The target was a putative pterin-4-alpha-carbinolamine dehydratase from Burkholderiales.

Target sequence: MEGERAYTDSEIEVQLSELAGWSFRHGAIERTYAFRDYHDTIAFVNALAWMVHSEDHHPDLQVGYNRCAVRWNTHSVGGVSENDFVCAAKSDAVFARALG

Starting nanobody, numbered sequentially: QVQLQESGGGLVQAGGSLRLSCTTSGLTFKTYVISWFRQAPGEEREFVGAITSVYNVTDYADSVKGRFTISRDNAKNTFYLQMNSLKTEDTAVYYCAAVVFSGDPNGPSYTYWGQGTQVTVSS

Predicted starting complex, target first:
């Protein structure tokens, strides 16, 4: 039930004010993570894939040599839901884990 | 300037409990992740767990799930690692780290490390 509705643009702006580095574009919230090299980039992608498996929710990814753009939205509600913001925070945690 | 200081390490018997603290200063950004890592002699540094500043999302290494819990006290600018059911394998130097995110979606993140605190679990 939680995360089952699309947030309004106003609600999205409020949430993004607390989630530095994430922005709202083209119907999703997104950010880009930077890495030292391709190995670290793919390690992050793999760690993120494990997290999304347990969440039953997945982002769109654009993977480069040393950068990964992560986009979250919820197709079932046609927009950005509460769960997308929680998953954005989890993505930040996965990034912090990968730097270890 | 962000600074992190661990405390609370020591000697404890297997099966026992210990609470580590990570006191922060200069952490003025709203969005960051506090992580705990550990490193035993001759081994690579290992992720233990993390908590996000926003939504208090936690994540734990499989080896410590169900035994370790991260919490925070904002009034004291302190994060805690509660370690229960300790095993000799948990013996290590424990470090806290902070990853701080700027408001620029394409901007850098910054990583800060504490000095570490020794935890020794005896049988």
């Amino acid at each position: 039930m939680e995360g089952e509705r699309a947030y309004t643009d106003s609600e999205i702006e409020v949430q993004l004010s607390e989630l530095a580095g994430w922005s709202f574009r083209h119907g999703a919230i997104e950010r880009t993570y930077a890495f030292r090299d391709y190995h670290d980039t793919i390690a992050f992608v793999n760690a993120l894939a494990w997290m999304v498996h347990s969440e039953d929710h997945h982002p769109d990814l654009q993977v480069g040599y040393n950068r990964c753009a992560v986009r979250w939205n919820t197709h079932s509600v046609g927009g950005v839901s509460e769960n997308d913001f929680v998953c954005a925070a989890k993505s930040d945690a996965v990034f912090a884990r990968a730097l270890g | 300037q962000v600074q992190l200081q661990e405390s609370g390490g020591g000697l404890v018997q297997a099966g026992g409990s210990l609470r580590l603290s990570c006191t922060t200063s200069g952490l003025t950004f709203k969005t960051y992740v506090i992580s705990w890592f550990r490193q035993a002699p001759g081994e690579e540094r290992e992720f233990v767990g993390a908590i996000t500043s926003v939504y208090n999302v936690t994540d734990y290494a499989d080896s410590v799930k169900g035994r370790f819990t991260i919490s925070r006290d904002n009034a004291k600018n302190t994060f805690y690692l509660q370690m229960n059911s300790l095993k000799t394998e948990d013996t290590a130097v424990y470090y806290c780290a902070a990853v701080v995110f700027s408001g620029d979606p394409n901007g850098p993140s910054y990583t800060y490390w504490g000095q570490g605190t020794q935890v020794t679990v005896s049988s």

All structures and outcomes here were predicted rather than measured, and real binding may differ.

## Candidate 1

In the starting binder, the first reference, V57 lay against target K90, S102 shared a backbone hydrogen bond with target G21, and S109 touched target F95. The predicted effect of V57W+S102L+S109V on binding was roughly neutral, and the reference stood. W57 additionally reached target A93, but binder T52 lost that contact, perhaps offsetting the gain. The backbone bond survived with leucine.

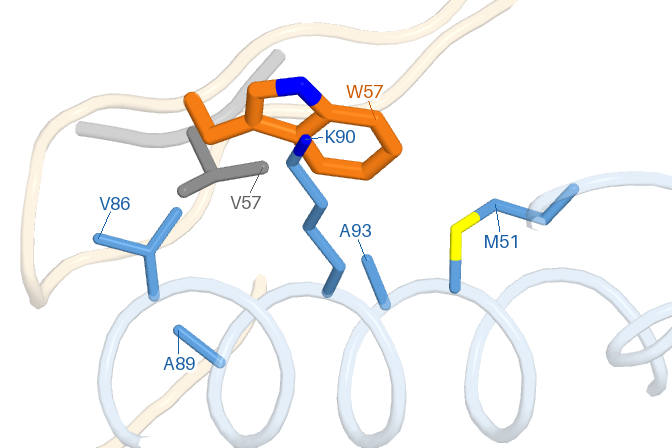
V57W, with the old side chain gray, the new one orange, and target residues including K90 and A93 blue. These views use one predicted model apiece and draw its polar contacts as dashes; the text counts only contacts that most of the models share.

## Candidate 2

Y55L+F101L+G103D altered CDR2 and CDR3. Y55 had hydrogen-bonded to target Q15 and touched L19, F85 and A89; F101 had contacted target R31, Y33, D92 and F95; G103 had grazed target A20 and G21. Predicted affinity fell. L55 met only target F85 and V86, and L101 only target D92 and F95. A backbone bond from D103 to target G21 apparently could not make up for the lost aromatic packing.

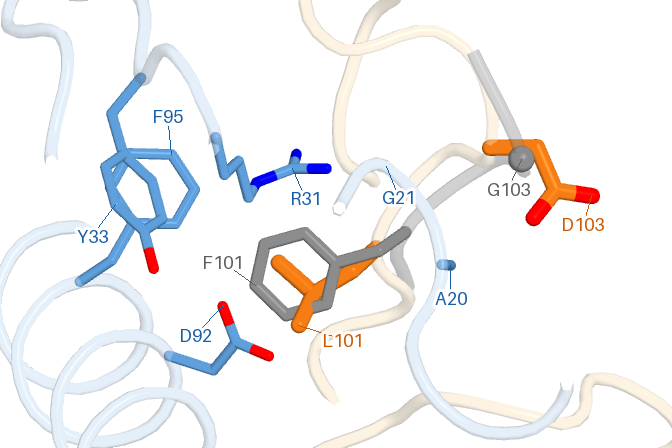
F101L+G103D with target G21, R31, Y33, D92 and F95.

## Candidate 3

V33 sat against target D92, A93 and A96, F101 against the target patch around F95, and P105 against target G21. With V33Y+F101Y+P105G, the modelled binder was far looser than the reference and could not be placed reliably. Tyrosine at 33 may have been too bulky so close to the target helix.

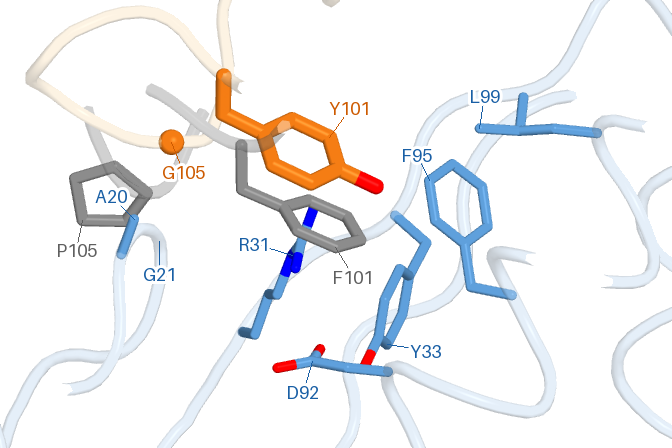
F101Y+P105G with target G21, R31, D92 and F95.

## Candidate 4

V33Y+Y55G+V57G replaced side chains that had covered the target helix from F85 to A96. The computed verdict was strongly destabilizing for binding, and the complex was uncertain. The glycines probably removed packing and loosened CDR2, while Y33 again may have crowded the helix.

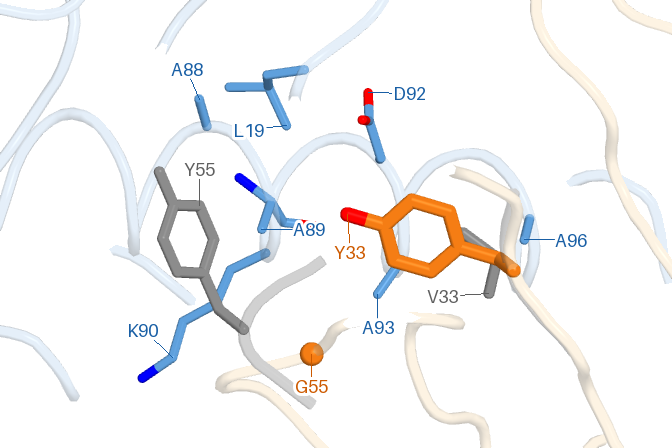
V33Y+Y55G laid onto the reference's pose, with target L19, A89, D92, A93 and A96.

## Candidate 5

T31 hydrogen-bonded to the target backbone at E18 and A20, while V57 and P105 touched target K90 and G21, respectively. T31Y+V57M+P105Q behaved in prediction much like the reference and was not adopted. Y31 bonded to target D92, M57 extended to target V86 and A89, and Q105 bonded to target S23, E30 and T32. Losing T31's bonds and binder K30's salt bridge to target E18 may have cancelled these gains.

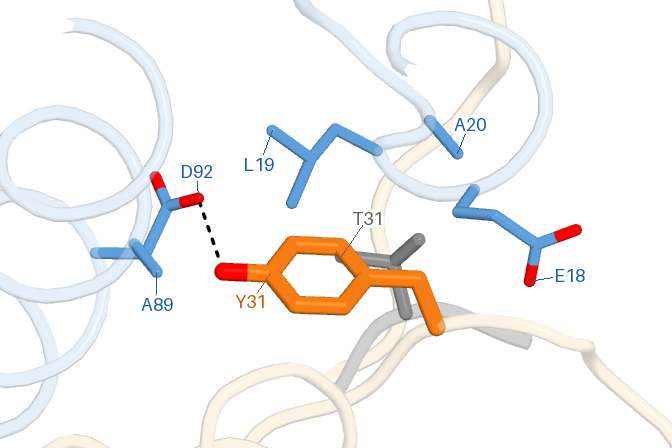
T31Y with target E18, L19, A20 and D92.

## Candidate 6

S35 skimmed target A96, Y55 bonded to target Q15, and D59 formed a salt bridge with target R97. When introduced, S35H+Y55H+D59W severely impaired predicted binding. No dependable arrangement emerged, so contacts could not explain the loss.

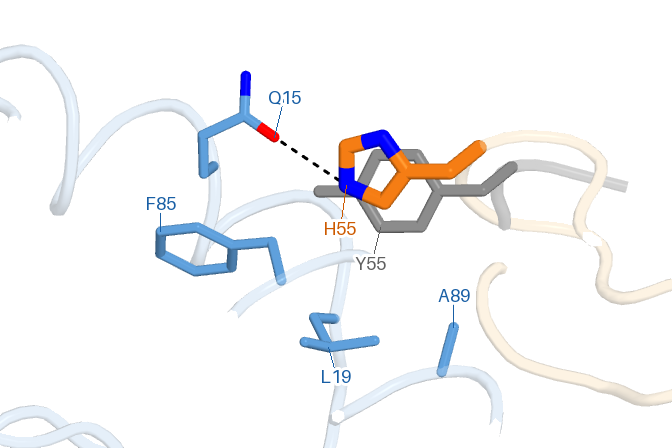
Y55H with target Q15, L19, F85 and A89.

## Candidate 7

V54 touched target E18 and L19, Y55 spanned target Q15, L19, F85 and A89, and S102 bonded to target G21. The predicted effect of V54F+Y55L+S102N was favorable, and this candidate became the reference. F54 covered target Q15, E18, L19 and F85, L55 moved to target V86, and N102 lost the backbone bond. The new ring plausibly took over the packing role of Y55, which would explain why leucine suited position 55 here, although no replacement was tested alone.

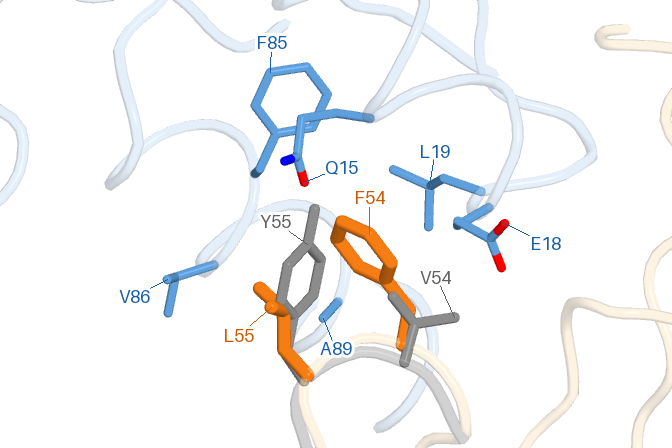
V54F+Y55L with target Q15, E18, L19, F85 and V86.

## Candidate 8

K30 paired with target E18, V99 rested on target F95, A96 and L99, and D104 brushed target G21. For K30H+V99E+D104S, predicted affinity fell sharply. H30 made no lasting contact, E99 lost target A96, and binder F101 lost target F95. Placing a carboxylate on a hydrophobic patch was the likeliest cost.

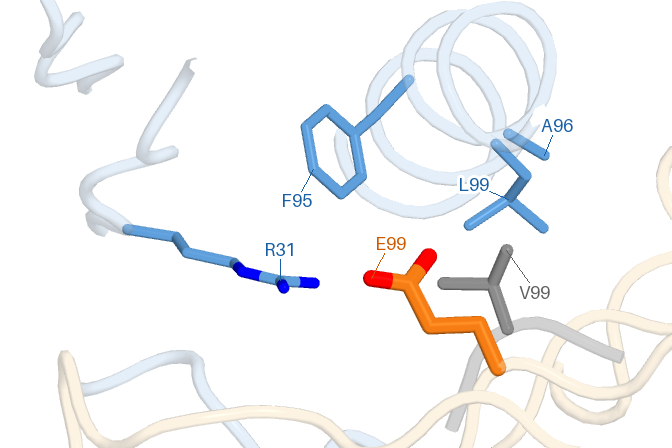
V99E with target R31, F95, A96 and L99.

## Candidate 9

F54 bridged target L19 and F85, F101 contacted target R31, D92 and F95, and T111 scarcely reached target L99. F54E+F101I+T111Q gave a much looser predicted binder, with no trustworthy placement. Both rings were gone, and E54 may also have been repelled by target E18.

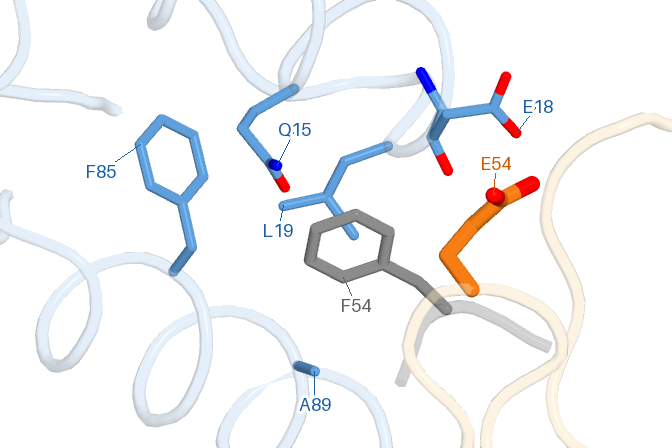
F54E with target Q15, E18, L19 and F85.

## Candidate 10

T31 bonded to the target backbone at E18 and A20, and P105 to that at T32, while G103 hardly made contact. The computed verdict on T31Y+G103S+P105S was destabilizing for binding. Those bonds gave way to links from Y31 to target D92 and from S103 to target G21. Since candidate 5 had tolerated Y31 alongside a well-connected Q105, weaker compensation from CDR3 may have mattered here.

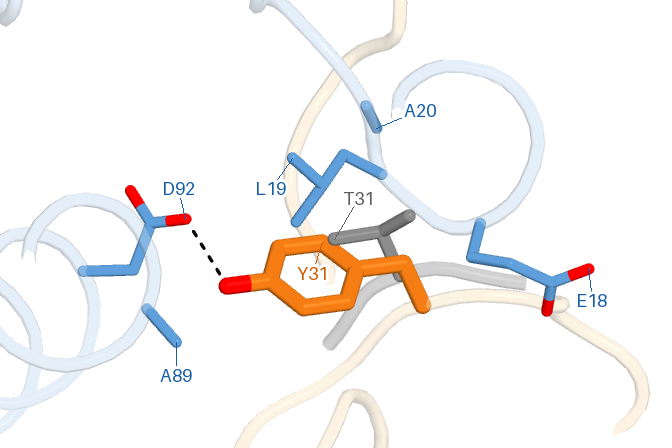
T31Y with target L19, A20, A89 and D92.

## Candidate 11

F54 and L55 covered the target surface around L19, F85 and V86, and F101 that around F95. F54I+L55G+F101I behaved as a badly compromised binder in prediction, its position unresolved. Isoleucine preserved hydrophobicity, suggesting that ring shape mattered, though the flexibility of G55 could also have contributed.

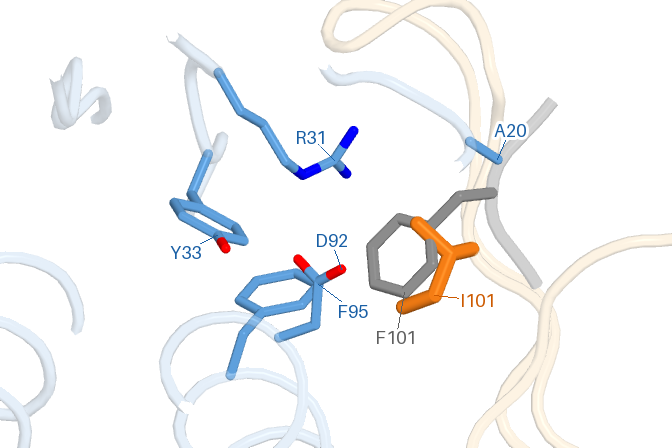
F101I with target R31, Y33, D92 and F95.

## Candidate 12

V33 met target D92, A93 and A96, F54 lay by target L19 and F85, and G103 was peripheral. Introducing V33A+F54V+G103S greatly impaired modelled binding and left no reliable complex. Valine at 54 had served in the starting design, but beside Y55. Here neither position offered a ring, and A33 probably thinned the packing further.

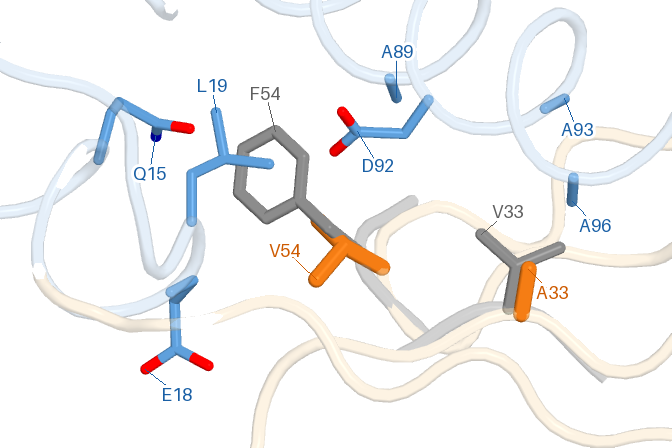
F54V+V33A with target E18, L19, D92, A93 and A96.

## Candidate 13

K30 paired with target E18, F54 contacted target Q15, E18, L19 and F85, and G103 grazed target A20. The predicted effect of K30S+F54Q+G103Y was strongly detrimental. S30 disengaged, and Y103 leaned on target A20. Q54 bonded to the backbone of target E18 but lost Q15 and F85, suggesting that a polar link was a poor substitute for aromatic packing.

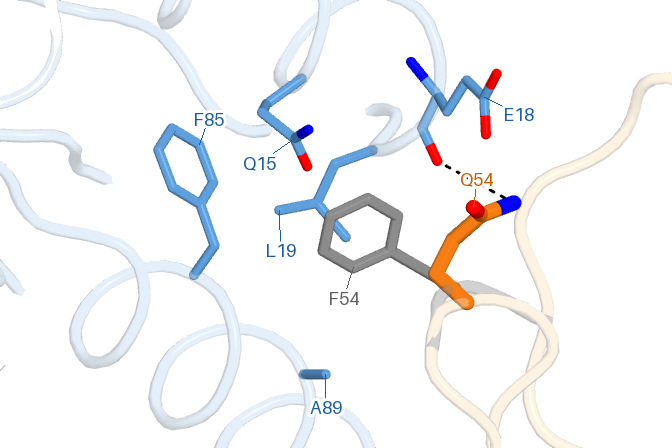
F54Q with target Q15, E18, L19 and F85.

## Candidate 14

K30 engaged target E18, V57 target A89 and K90, and F101 target R31, D92 and F95. For K30N+V57M+F101H, expected affinity dropped. N30 bonded to the backbone of target S17, and M57 kept valine's contacts. The more polar H101 left phenylalanine's patch for target G21, probably the main loss.

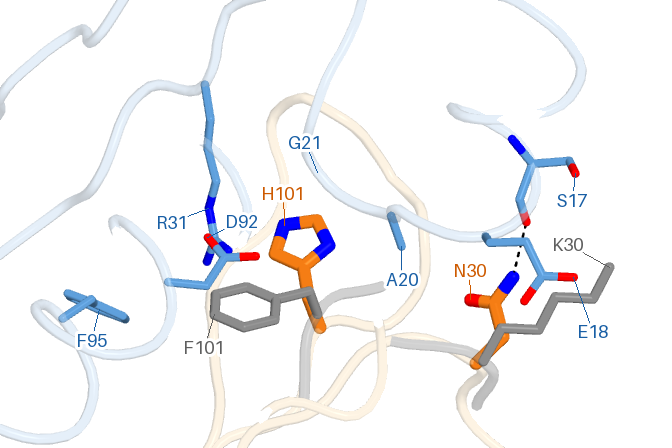
F101H+K30N with target S17, E18, G21, R31 and F95.

## Candidate 15

K30 and D59 formed salt bridges with target E18 and R97, respectively, and S109 lightly touched target F95. K30Y+D59Y+S109T produced a tighter predicted binder, which became the reference. Y59 hydrogen-bonded to target R97 while packing against A93, V94 and R97 itself. Y30 found no stable partner and T109 stayed marginal, so Y59 was the likeliest source of the gain, adding nonpolar surface while keeping a polar link.

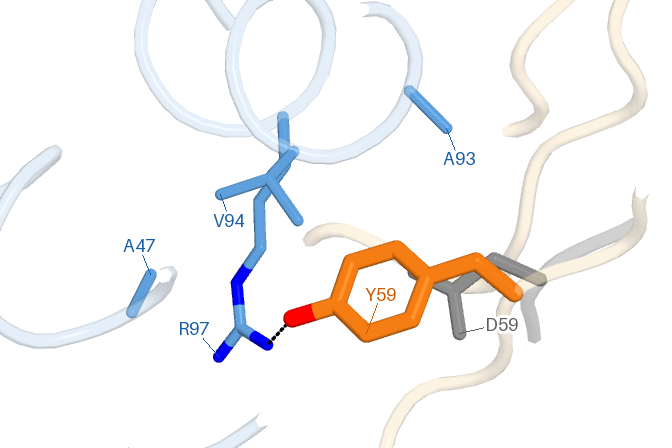
D59Y with target A47, A93, V94 and R97.

## Candidate 16

F54 lay by target L19 and F85, V57 on target V86, A89 and K90, and Y59 on target A93, V94 and R97. The computed verdict on F54G+V57I+Y59S was severely destabilizing for binding, with no convincing placement. Stripping both rings from CDR2 probably mattered more than the conservative change at 57.

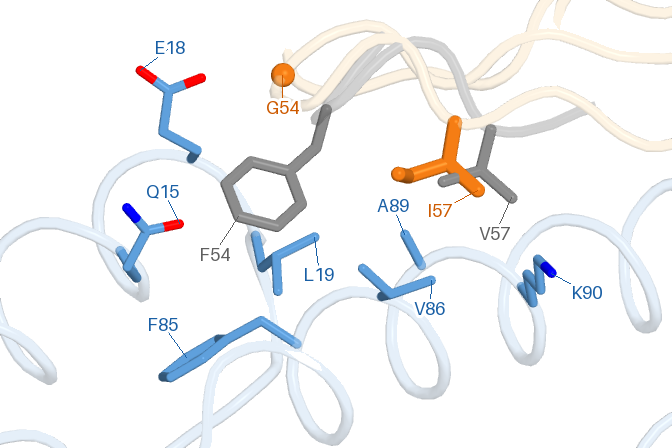
V57I+F54G with target L19, F85, V86, A89 and K90.

## Candidate 17

T31 bonded to the target backbone at E18 and A20, F101 rested on target R31, D92 and F95, and G103 skimmed target A20 and G21. T31D+F101G+G103I behaved as a heavily compromised binder in prediction, and its orientation was uncertain. Loss of the ring and a new negative charge near target E18 and D92 were plausible causes.

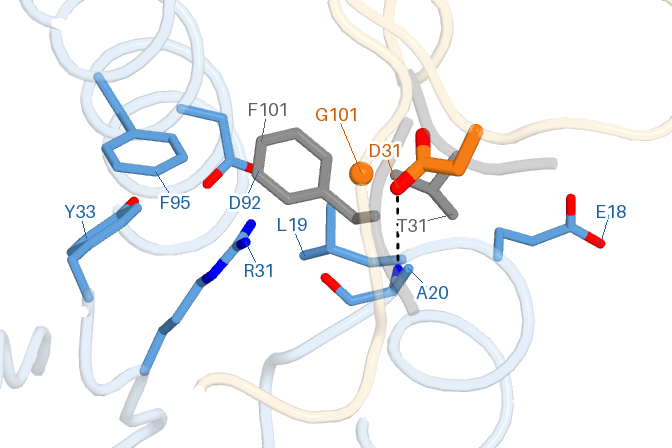
T31D+F101G with target E18, A20, R31, D92 and F95.

## The resulting design

Candidate 15 was the best overall, predicted to bind far better than the start. It carried V54F+Y55L+S102N from candidate 7 together with K30Y+D59Y+S109T.

Final sequence: QVQLQESGGGLVQAGGSLRLSCTTSGLTFYTYVISWFRQAPGEEREFVGAITSFLNVTYYADSVKGRFTISRDNAKNTFYLQMNSLKTEDTAVYYCAAVVFNGDPNGPTYTYWGQGTQVTVSS

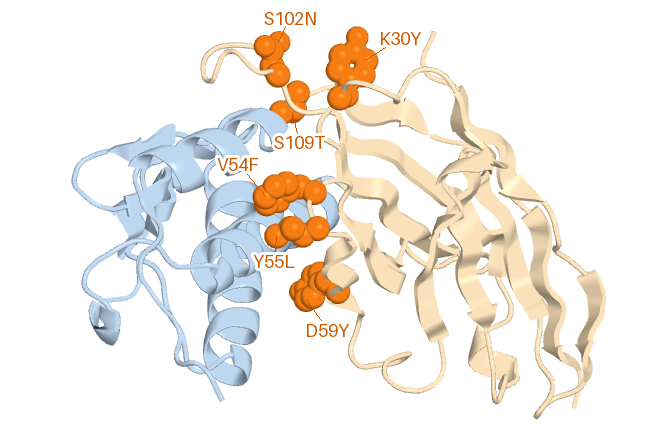
The final complex, with the target pale blue, the binder pale orange, and side chains differing from the start as orange spheres.

## What the target favored

The predictions favored hydrophobic coverage of the target helix from F85 to L99 and the neighboring surface around L19. Because replacements always came in groups, individual roles remained inferences.

Aromatic binder residues appeared to carry the interface: F54 between target L19 and F85, Y59 along target A93, V94 and R97, and F101 against target R31, D92 and F95. Compact nonpolar side chains at binder positions 33, 55, 57 and 99 filled in along the helix, with 57 tolerating larger ones. Binder T31 supplied hydrogen bonds to the target backbone, while framework F47 met target R97, and framework F37 and W113 met target G100.

The predictions disfavored candidates that replaced binder F101, left neither 54 nor 55 with phenylalanine or tyrosine, resized V33, or put a charge at 99. The starting salt bridges were dispensable in the best design, and new hydrogen bonds did not rescue candidates that gave up aromatic packing.